# Fitting a minibinder to the SakacinP immunity protein

How do you cover exposed leucines when serines, an asparagine and an arginine sit right beside them? Hydrocarbon favors burial, but any polar group buried with it loses its water and needs a new partner. That was the problem posed by a helical face of SpiA, the SakacinP immunity protein from Lactobacillaceae.

Here is the target: MKWYSGGSERSEQAIITIKALLTDLQDASKGPALQTVLTTYQAELESKKASVPLILSRLNLAIANALQEDGLTLSAAQSEQVKAITALSNIRYGY

And here is the starting binder, 91 residues long: SLRRRYQRELRRIMRQQLNYISSLEAAEAAGEVDVEAARATFRRIERAYRRLIRRSRRDGFSDITDFAEFLLDNLINLFAAWEAEVAEASQ

Predicted starting complex, target first:
């Protein structure tokens, strides 16, 4: 058994929010670097081959970099989705 | 310029954080997790971010300060969550 637990609830919520944000960006034909990041990390979370905290941390940094590359101004709804993804790495919840 | 110096330092520390995450992934894949070494590296990167935050805030570079604070929060949350998962896996 791999010794990282997988954090299944956080992973599932991340995947849901990633899919919603990706659909919005694709419909608007905006954010190519961000779309690539979201697609890549959705696949990694679904594969369950690495620790969820490490995946989420890399995702947060990749999102920040992609927003700068795209020069993207997010809608209010999109901004809340990014904040929701970022917040999943916060462990103060439930301890 | 002073702004460019802080921007270079920010990029340097961010690269250290990315390398750190990669090293934790490699350690997990190899089954060679060393929590004390990981904590020591976390603290070194944390100190670098806190120095940059203090200096950039003092000099009025709020954009650099805010981004560095975001990256530091990400590092802190990463280490806390990773350490907890490592402890759970060892039970």
């Amino acid at each position: 058994m791999k010794w990282y637990s997988g954090g299944s609830e956080r992973s599932e919520q991340a995947i849901i929010t990633i899919k919603a944000l990706l659909t919005d960006l694709q419909d608007a034909s905006k954010g190519p670097a961000l779309q690539t990041v979201l697609t890549t990390y959705q696949a990694e979370l679904e594969s369950k081959k690495a620790s969820v905290p490490l995946i989420l941390s890399r995702l947060n940094l990749a999102i920040a970099n992609a927003l700068q590359e795209d020069g993207l101004t997010l809608s209010a709804a999109q901004s809340e989705q990014v904040k929701a993804i970022t917040a999943l790495s916060n462990i103060r919840y439930g301890y | 310029s002073l702004r460019r110096r802080y921007q270079r330092e920010l990029r340097r520390i961010m690269r250290q954080q990315l390398n750190y995450i990669s090293s934790l992934e490699a350690a997990e894949a190899a089954g060679e997790v060393d929590v004390e070494a990981a904590r020591a590296t976390f603290r070194r990167i944390e100190r670098a971010y806190r120095r940059l935050i203090r200096r950039s805030r003092r000099d009025g570079f709020s954009d650099i300060t805010d981004f560095a604070e975001f990256l530091l929060d990400n590092l802190i949350n990463l280490f806390a969550a990773w350490e907890a998962e490592v402890a759970e896996a060892s039970q």

Every structure and binding outcome here was computed rather than measured. Each candidate was built on the best design so far, the template, and compared with it. The binder met the target through its first and third helices.

## Val33Pro

We began in a binder loop, where Val33 had no lasting contact with the target. Taken on its own, Val33Pro appeared neutral for predicted binding. Proline made no steady contact either, and the loop apparently tolerated its rigidity. The template stayed.

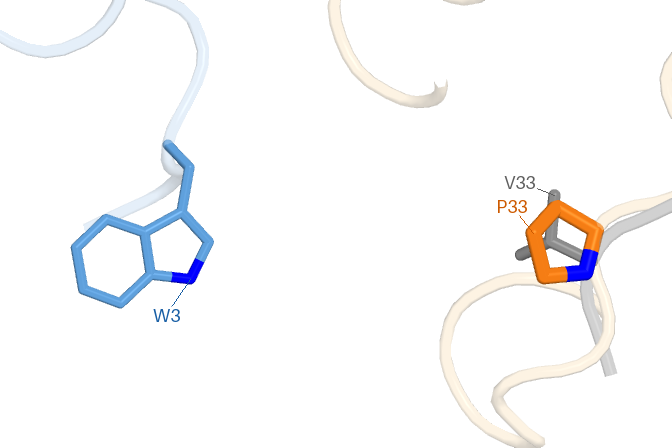
Val33Pro near target Trp3, with the old side chain in gray, the new one in orange and target residues in blue. Here and below, any dashes link polar atoms that lie close in one sampled model; the text follows the consensus of the predictions, so the two can differ.

## Glu25Ala/Ala80Glu

Binder Glu25, in the first helix, lay against target Leu54 and formed a salt bridge with Arg58, though it also sat near the like charge of target Glu44. Ala80, in the third helix, had no steady partner. The verdict on the pair was reduced predicted binding. No reliable bound arrangement emerged, and we kept the template. Losing the salt bridge was a plausible cause, but this candidate could not separate the swaps.

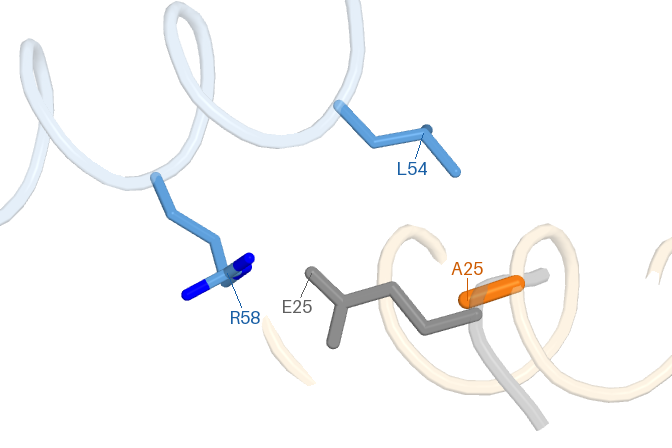
Glu25Ala with target Leu54 and Arg58.

## Phe67Tyr

Phe67, in the binder's third helix, rested on target Ala64. In summary, Phe67Tyr was a neutral change in the predictions and was not kept. Tyrosine rested on the same alanine, while binder Phe70 picked up target Asn60. The added hydroxyl seemed to find nothing useful to do.

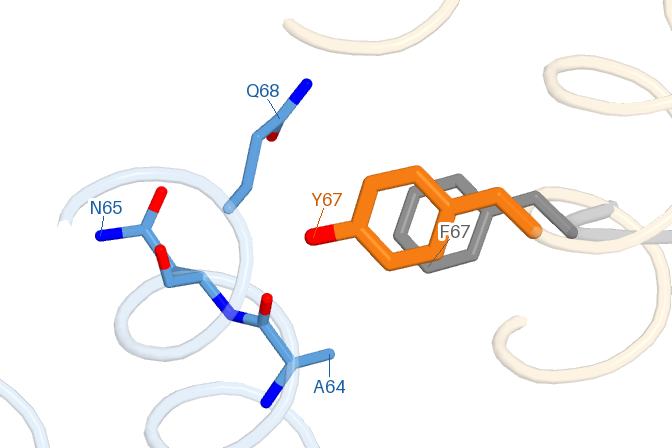
Phe67Tyr with target Ala64, Asn65 and Gln68.

## Phe67Gln

Next, the same ring over target Ala64 gave way to an amide. By itself, Phe67Gln appeared to leave modelled binding about level, so the template stood. Glutamine hydrogen-bonded to target Gln68, perhaps making up for the lost packing.

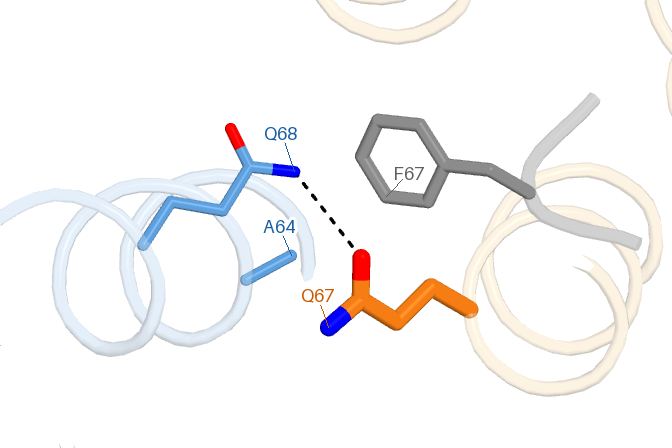
Phe67Gln with target Ala64 and Gln68.

## Glu25Ala

Here the binder glutamate that touched target Leu54 and paired with Arg58 was swapped alone. The verdict was weaker predicted binding, and the candidate was dropped. Again the binder found no dependable placement, so this swap was enough to do harm without Ala80Glu. The salt bridge and packing probably outweighed any repulsion from target Glu44.

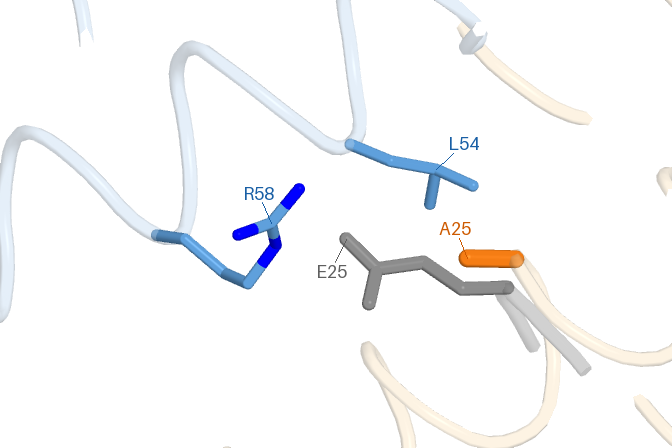
Glu25Ala beside target Leu54 and Arg58.

## Ala26Glu/Phe67Gln

Binder Ala26, in the first helix, had no regular target contact, while Phe67 covered target Ala64. The pair amounted to a neutral change in computed binding and was set aside. Glu26 stayed clear of the target. Gln67 leaned on target Gln68 and hydrogen-bonded to it and to the Ala64 backbone, again suggesting that polar contacts could stand in for the ring.

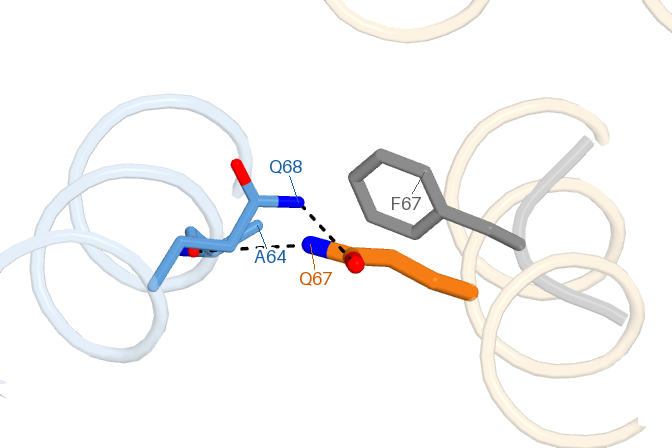
Phe67Gln beside target Ala64 and Gln68.

## Ile21Gln/Trp82Met

Binder Ile21, in the first helix, lay against target Ser57 and Arg58, and Trp82, in the third, against Leu54. Taken together, the swaps appeared to disfavor binding in the model. The complex could not be predicted with confidence, and the template remained. A polar amide in a packed spot might have been costly, as might losing the ring, but neither could be singled out.

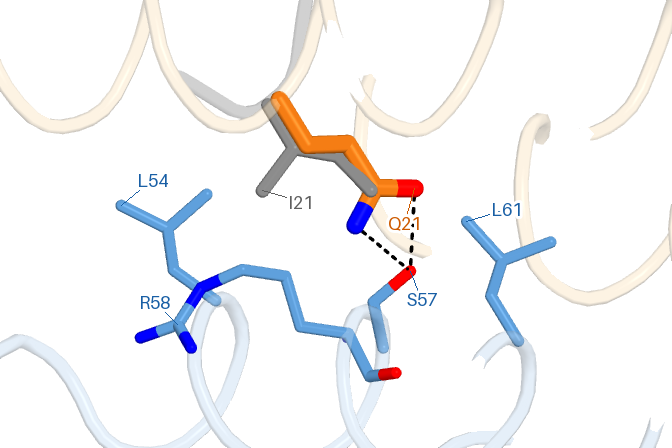
Ile21Gln with target Leu54, Ser57, Arg58 and Leu61.

## Trp82Tyr

This candidate exchanged the binder's indole on target Leu54 for a smaller phenol. The verdict on Trp82Tyr was improved predicted binding, and it became the template. Tyrosine only grazed target Trp3. Elsewhere, binder Phe67 reached Gln68, Asn74 settled against Asn60, and Glu25 no longer sat close to target Glu44, although Asn77 lost Asn90. The smaller ring may have let the helices seat better, since its own contact hardly explained the gain.

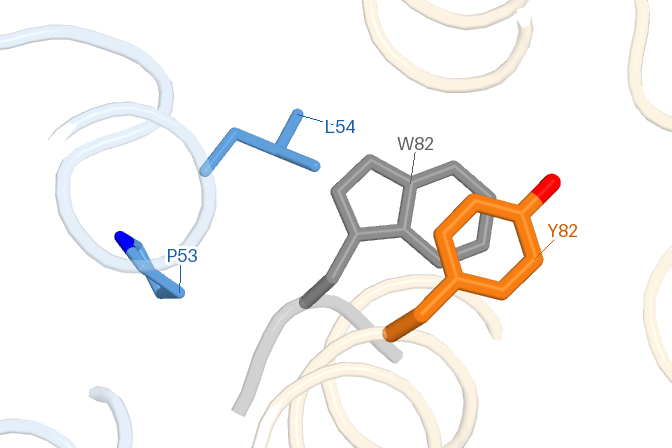
Trp82Tyr with target Pro53 and Leu54.

## Ala29Lys

Ala29, late in the binder's first helix, did not consistently touch the target. In short, Ala29Lys was predicted to be neutral, and we did not keep it. Lysine found no partner either, which probably explained the indifference, though binder Leu24 slipped off target Leu54.

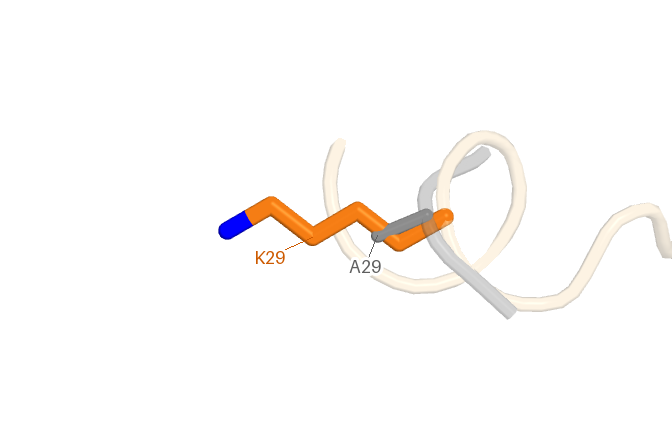
Ala29Lys, with no target residue near enough to draw.

## Leu78Val

Binder Leu78 reached from the third helix to target Leu54 and Ser57. On its own, Leu78Val appeared to disfavor binding strongly in the predictions. No trustworthy docked structure remained, and the swap was discarded. Valine is shorter and less comfortable in a helix, so it probably could not fill the space.

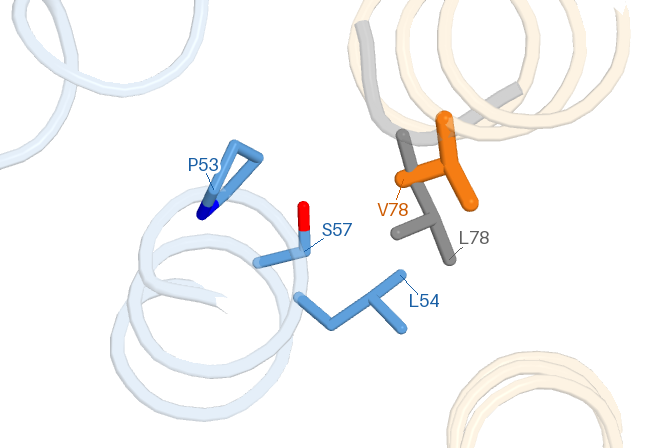
Leu78Val with target Pro53, Leu54 and Ser57.

## Ala81Met

A turn along that helix, Ala81 touched target Trp3 and Pro53. The verdict on Ala81Met was essentially unchanged predicted binding, so the template held. Methionine kept Pro53 but traded Trp3 for Ile91, and binder Asn77 hydrogen-bonded to the Ile91 backbone. This looked like an even exchange.

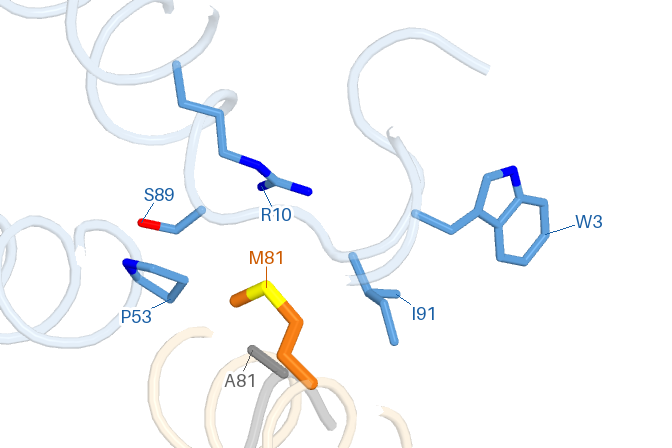
Ala81Met with target Trp3, Arg10, Pro53, Ser89 and Ile91.

## Glu28Gln

Glu28, in the binder's first helix, hydrogen-bonded to target Ser51. To sum up, Glu28Gln was a large predicted setback and was rejected. Glutamine merely brushed Ser51 and Leu54, and the hydrogen bond was gone. The two side chains are nearly the same shape, so the carboxylate, a stronger acceptor, was probably what mattered.

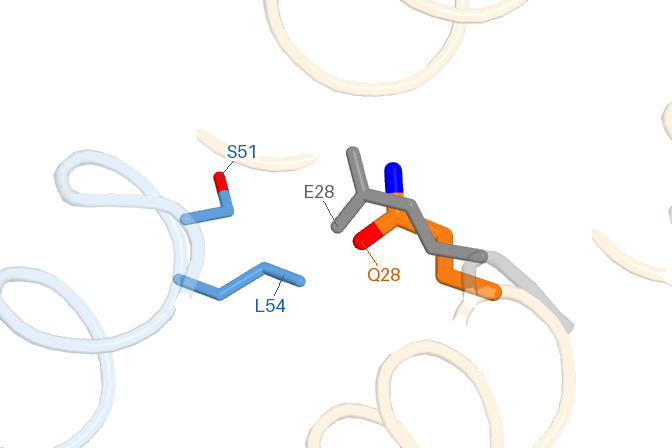
Glu28Gln with target Ser51 and Leu54.

## Leu18Val/Val33Ser

Binder Leu18, in the first helix, sat on target Leu61, while Val33 in the loop had no steady partner. Together, the swaps appeared to weaken modelled binding sharply, and neither was kept. Val18 still touched Leu61, but binder Asn74 lost that leucine and Leu24 lost Leu54. The shorter side chain may have disturbed the packing, although an effect of serine on the loop could not be excluded.

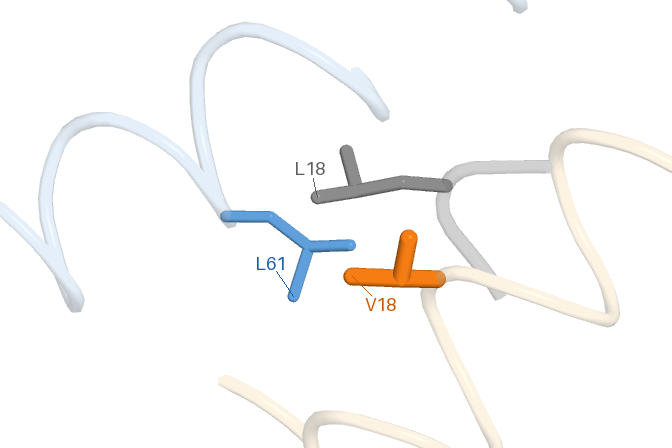
Leu18Val with target Leu61.

## Gly31Asp/Phe79Gln

Neither Gly31, in the binder's loop, nor Phe79, in its third helix, held any lasting contact with the target. The verdict on the pair was better predicted binding, and both swaps entered the template. Asp31 lay against target Lys2, while Gln79 remained out of contact. Binder Ala27 formed a backbone hydrogen bond with target Met1, and the Glu28 backbone bonded to Lys2. Engaging the target's N-terminus seemed the likely benefit, though this candidate alone could not divide the credit.

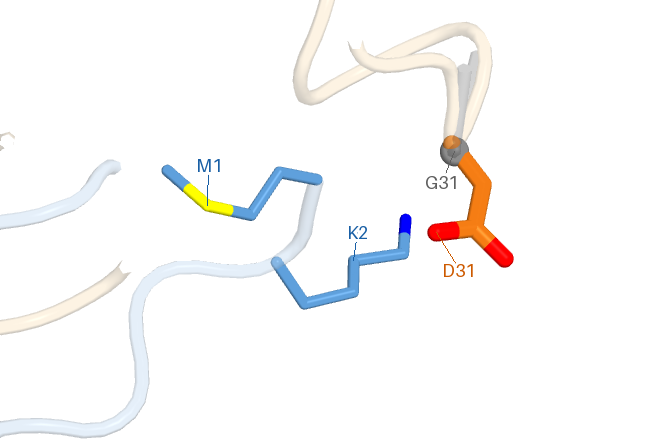
Gly31Asp with target Met1 and Lys2.

## Asn74Asp

Binder Asn74, in the third helix, hydrogen-bonded to target Asn60 and to both the side chain and backbone of Ser57. In summary, Asn74Asp was a major setback for computed binding, and the template stayed. Aspartate bonded to Ser57, Asn60 and Ser89 but lost the backbone bond, and the new contacts with Met1 and Lys2 vanished. Unlike asparagine, it cannot donate to a backbone carbonyl, and burying its charge was probably costly.

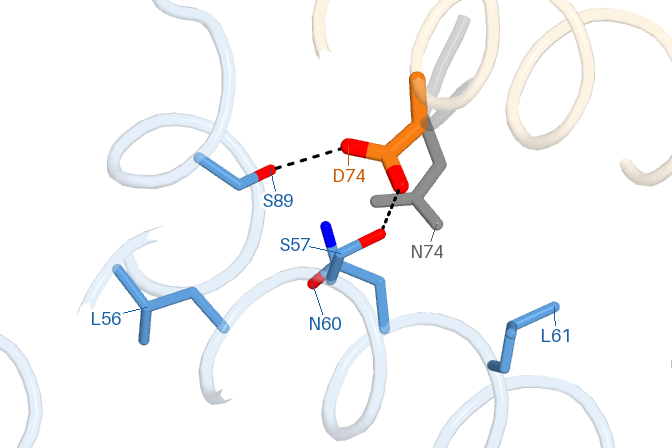
Asn74Asp with target Leu56, Ser57, Asn60, Leu61 and Ser89.

## Asp31Gly

This swap returned the loop aspartate on target Lys2 to glycine, leaving Gln79 in place. Taken on its own, Asp31Gly appeared to disfavor predicted binding heavily, so aspartate stayed. Glycine made no steady contact, the hydrogen bonds from binder Ala27 and Glu28 to the N-terminus disappeared, and Glu25 lost its packing on Arg58. Asp31 therefore mattered in its own right, perhaps by stiffening the loop and attracting the lysine. Whether Gln79 added anything remained open.

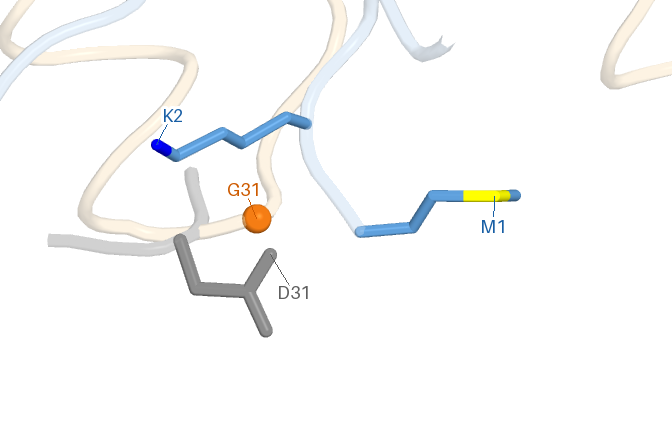
Asp31Gly with target Met1 and Lys2.

## What this target wants

The best design carried Gly31Asp/Phe79Gln/Trp82Tyr. It was predicted to bind far better than the start, with a confidently modelled interface.

Here is its sequence: SLRRRYQRELRRIMRQQLNYISSLEAAEAADEVDVEAARATFRRIERAYRRLIRRSRRDGFSDITDFAEFLLDNLINLQAAYEAEVAEASQ

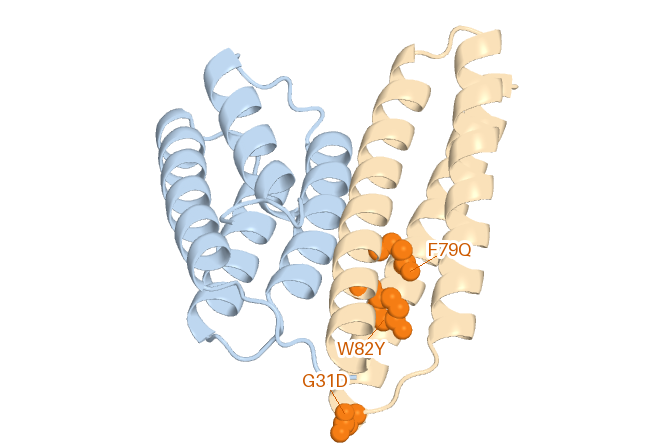
The final complex, with the target in pale blue, the binder in pale orange and the side chains changed from the start as orange spheres.

The predictions favored hydrophobic cover for target Leu54 and Leu61, with a full-length leucine at binder position 78. Leu18 and Ile21 also looked worth keeping, though each was only changed in a pair.

Around that core, they favored specific polar partners: binder Glu25 for target Arg58, Glu28 for Ser51, and the neutral amide of Asn74 for Ser57 and Asn60. At the target's N-terminus, they favored Asp31 against Lys2, and tyrosine over tryptophan at position 82, where it ended up against Met1 and Trp3.

Binder positions 26, 29, 67 and 81 tolerated the swaps tried, as did position 33 with proline. What the predictions argued against was shortening Leu78, removing the acids at 25, 28 or 31, and putting a negative charge at 74.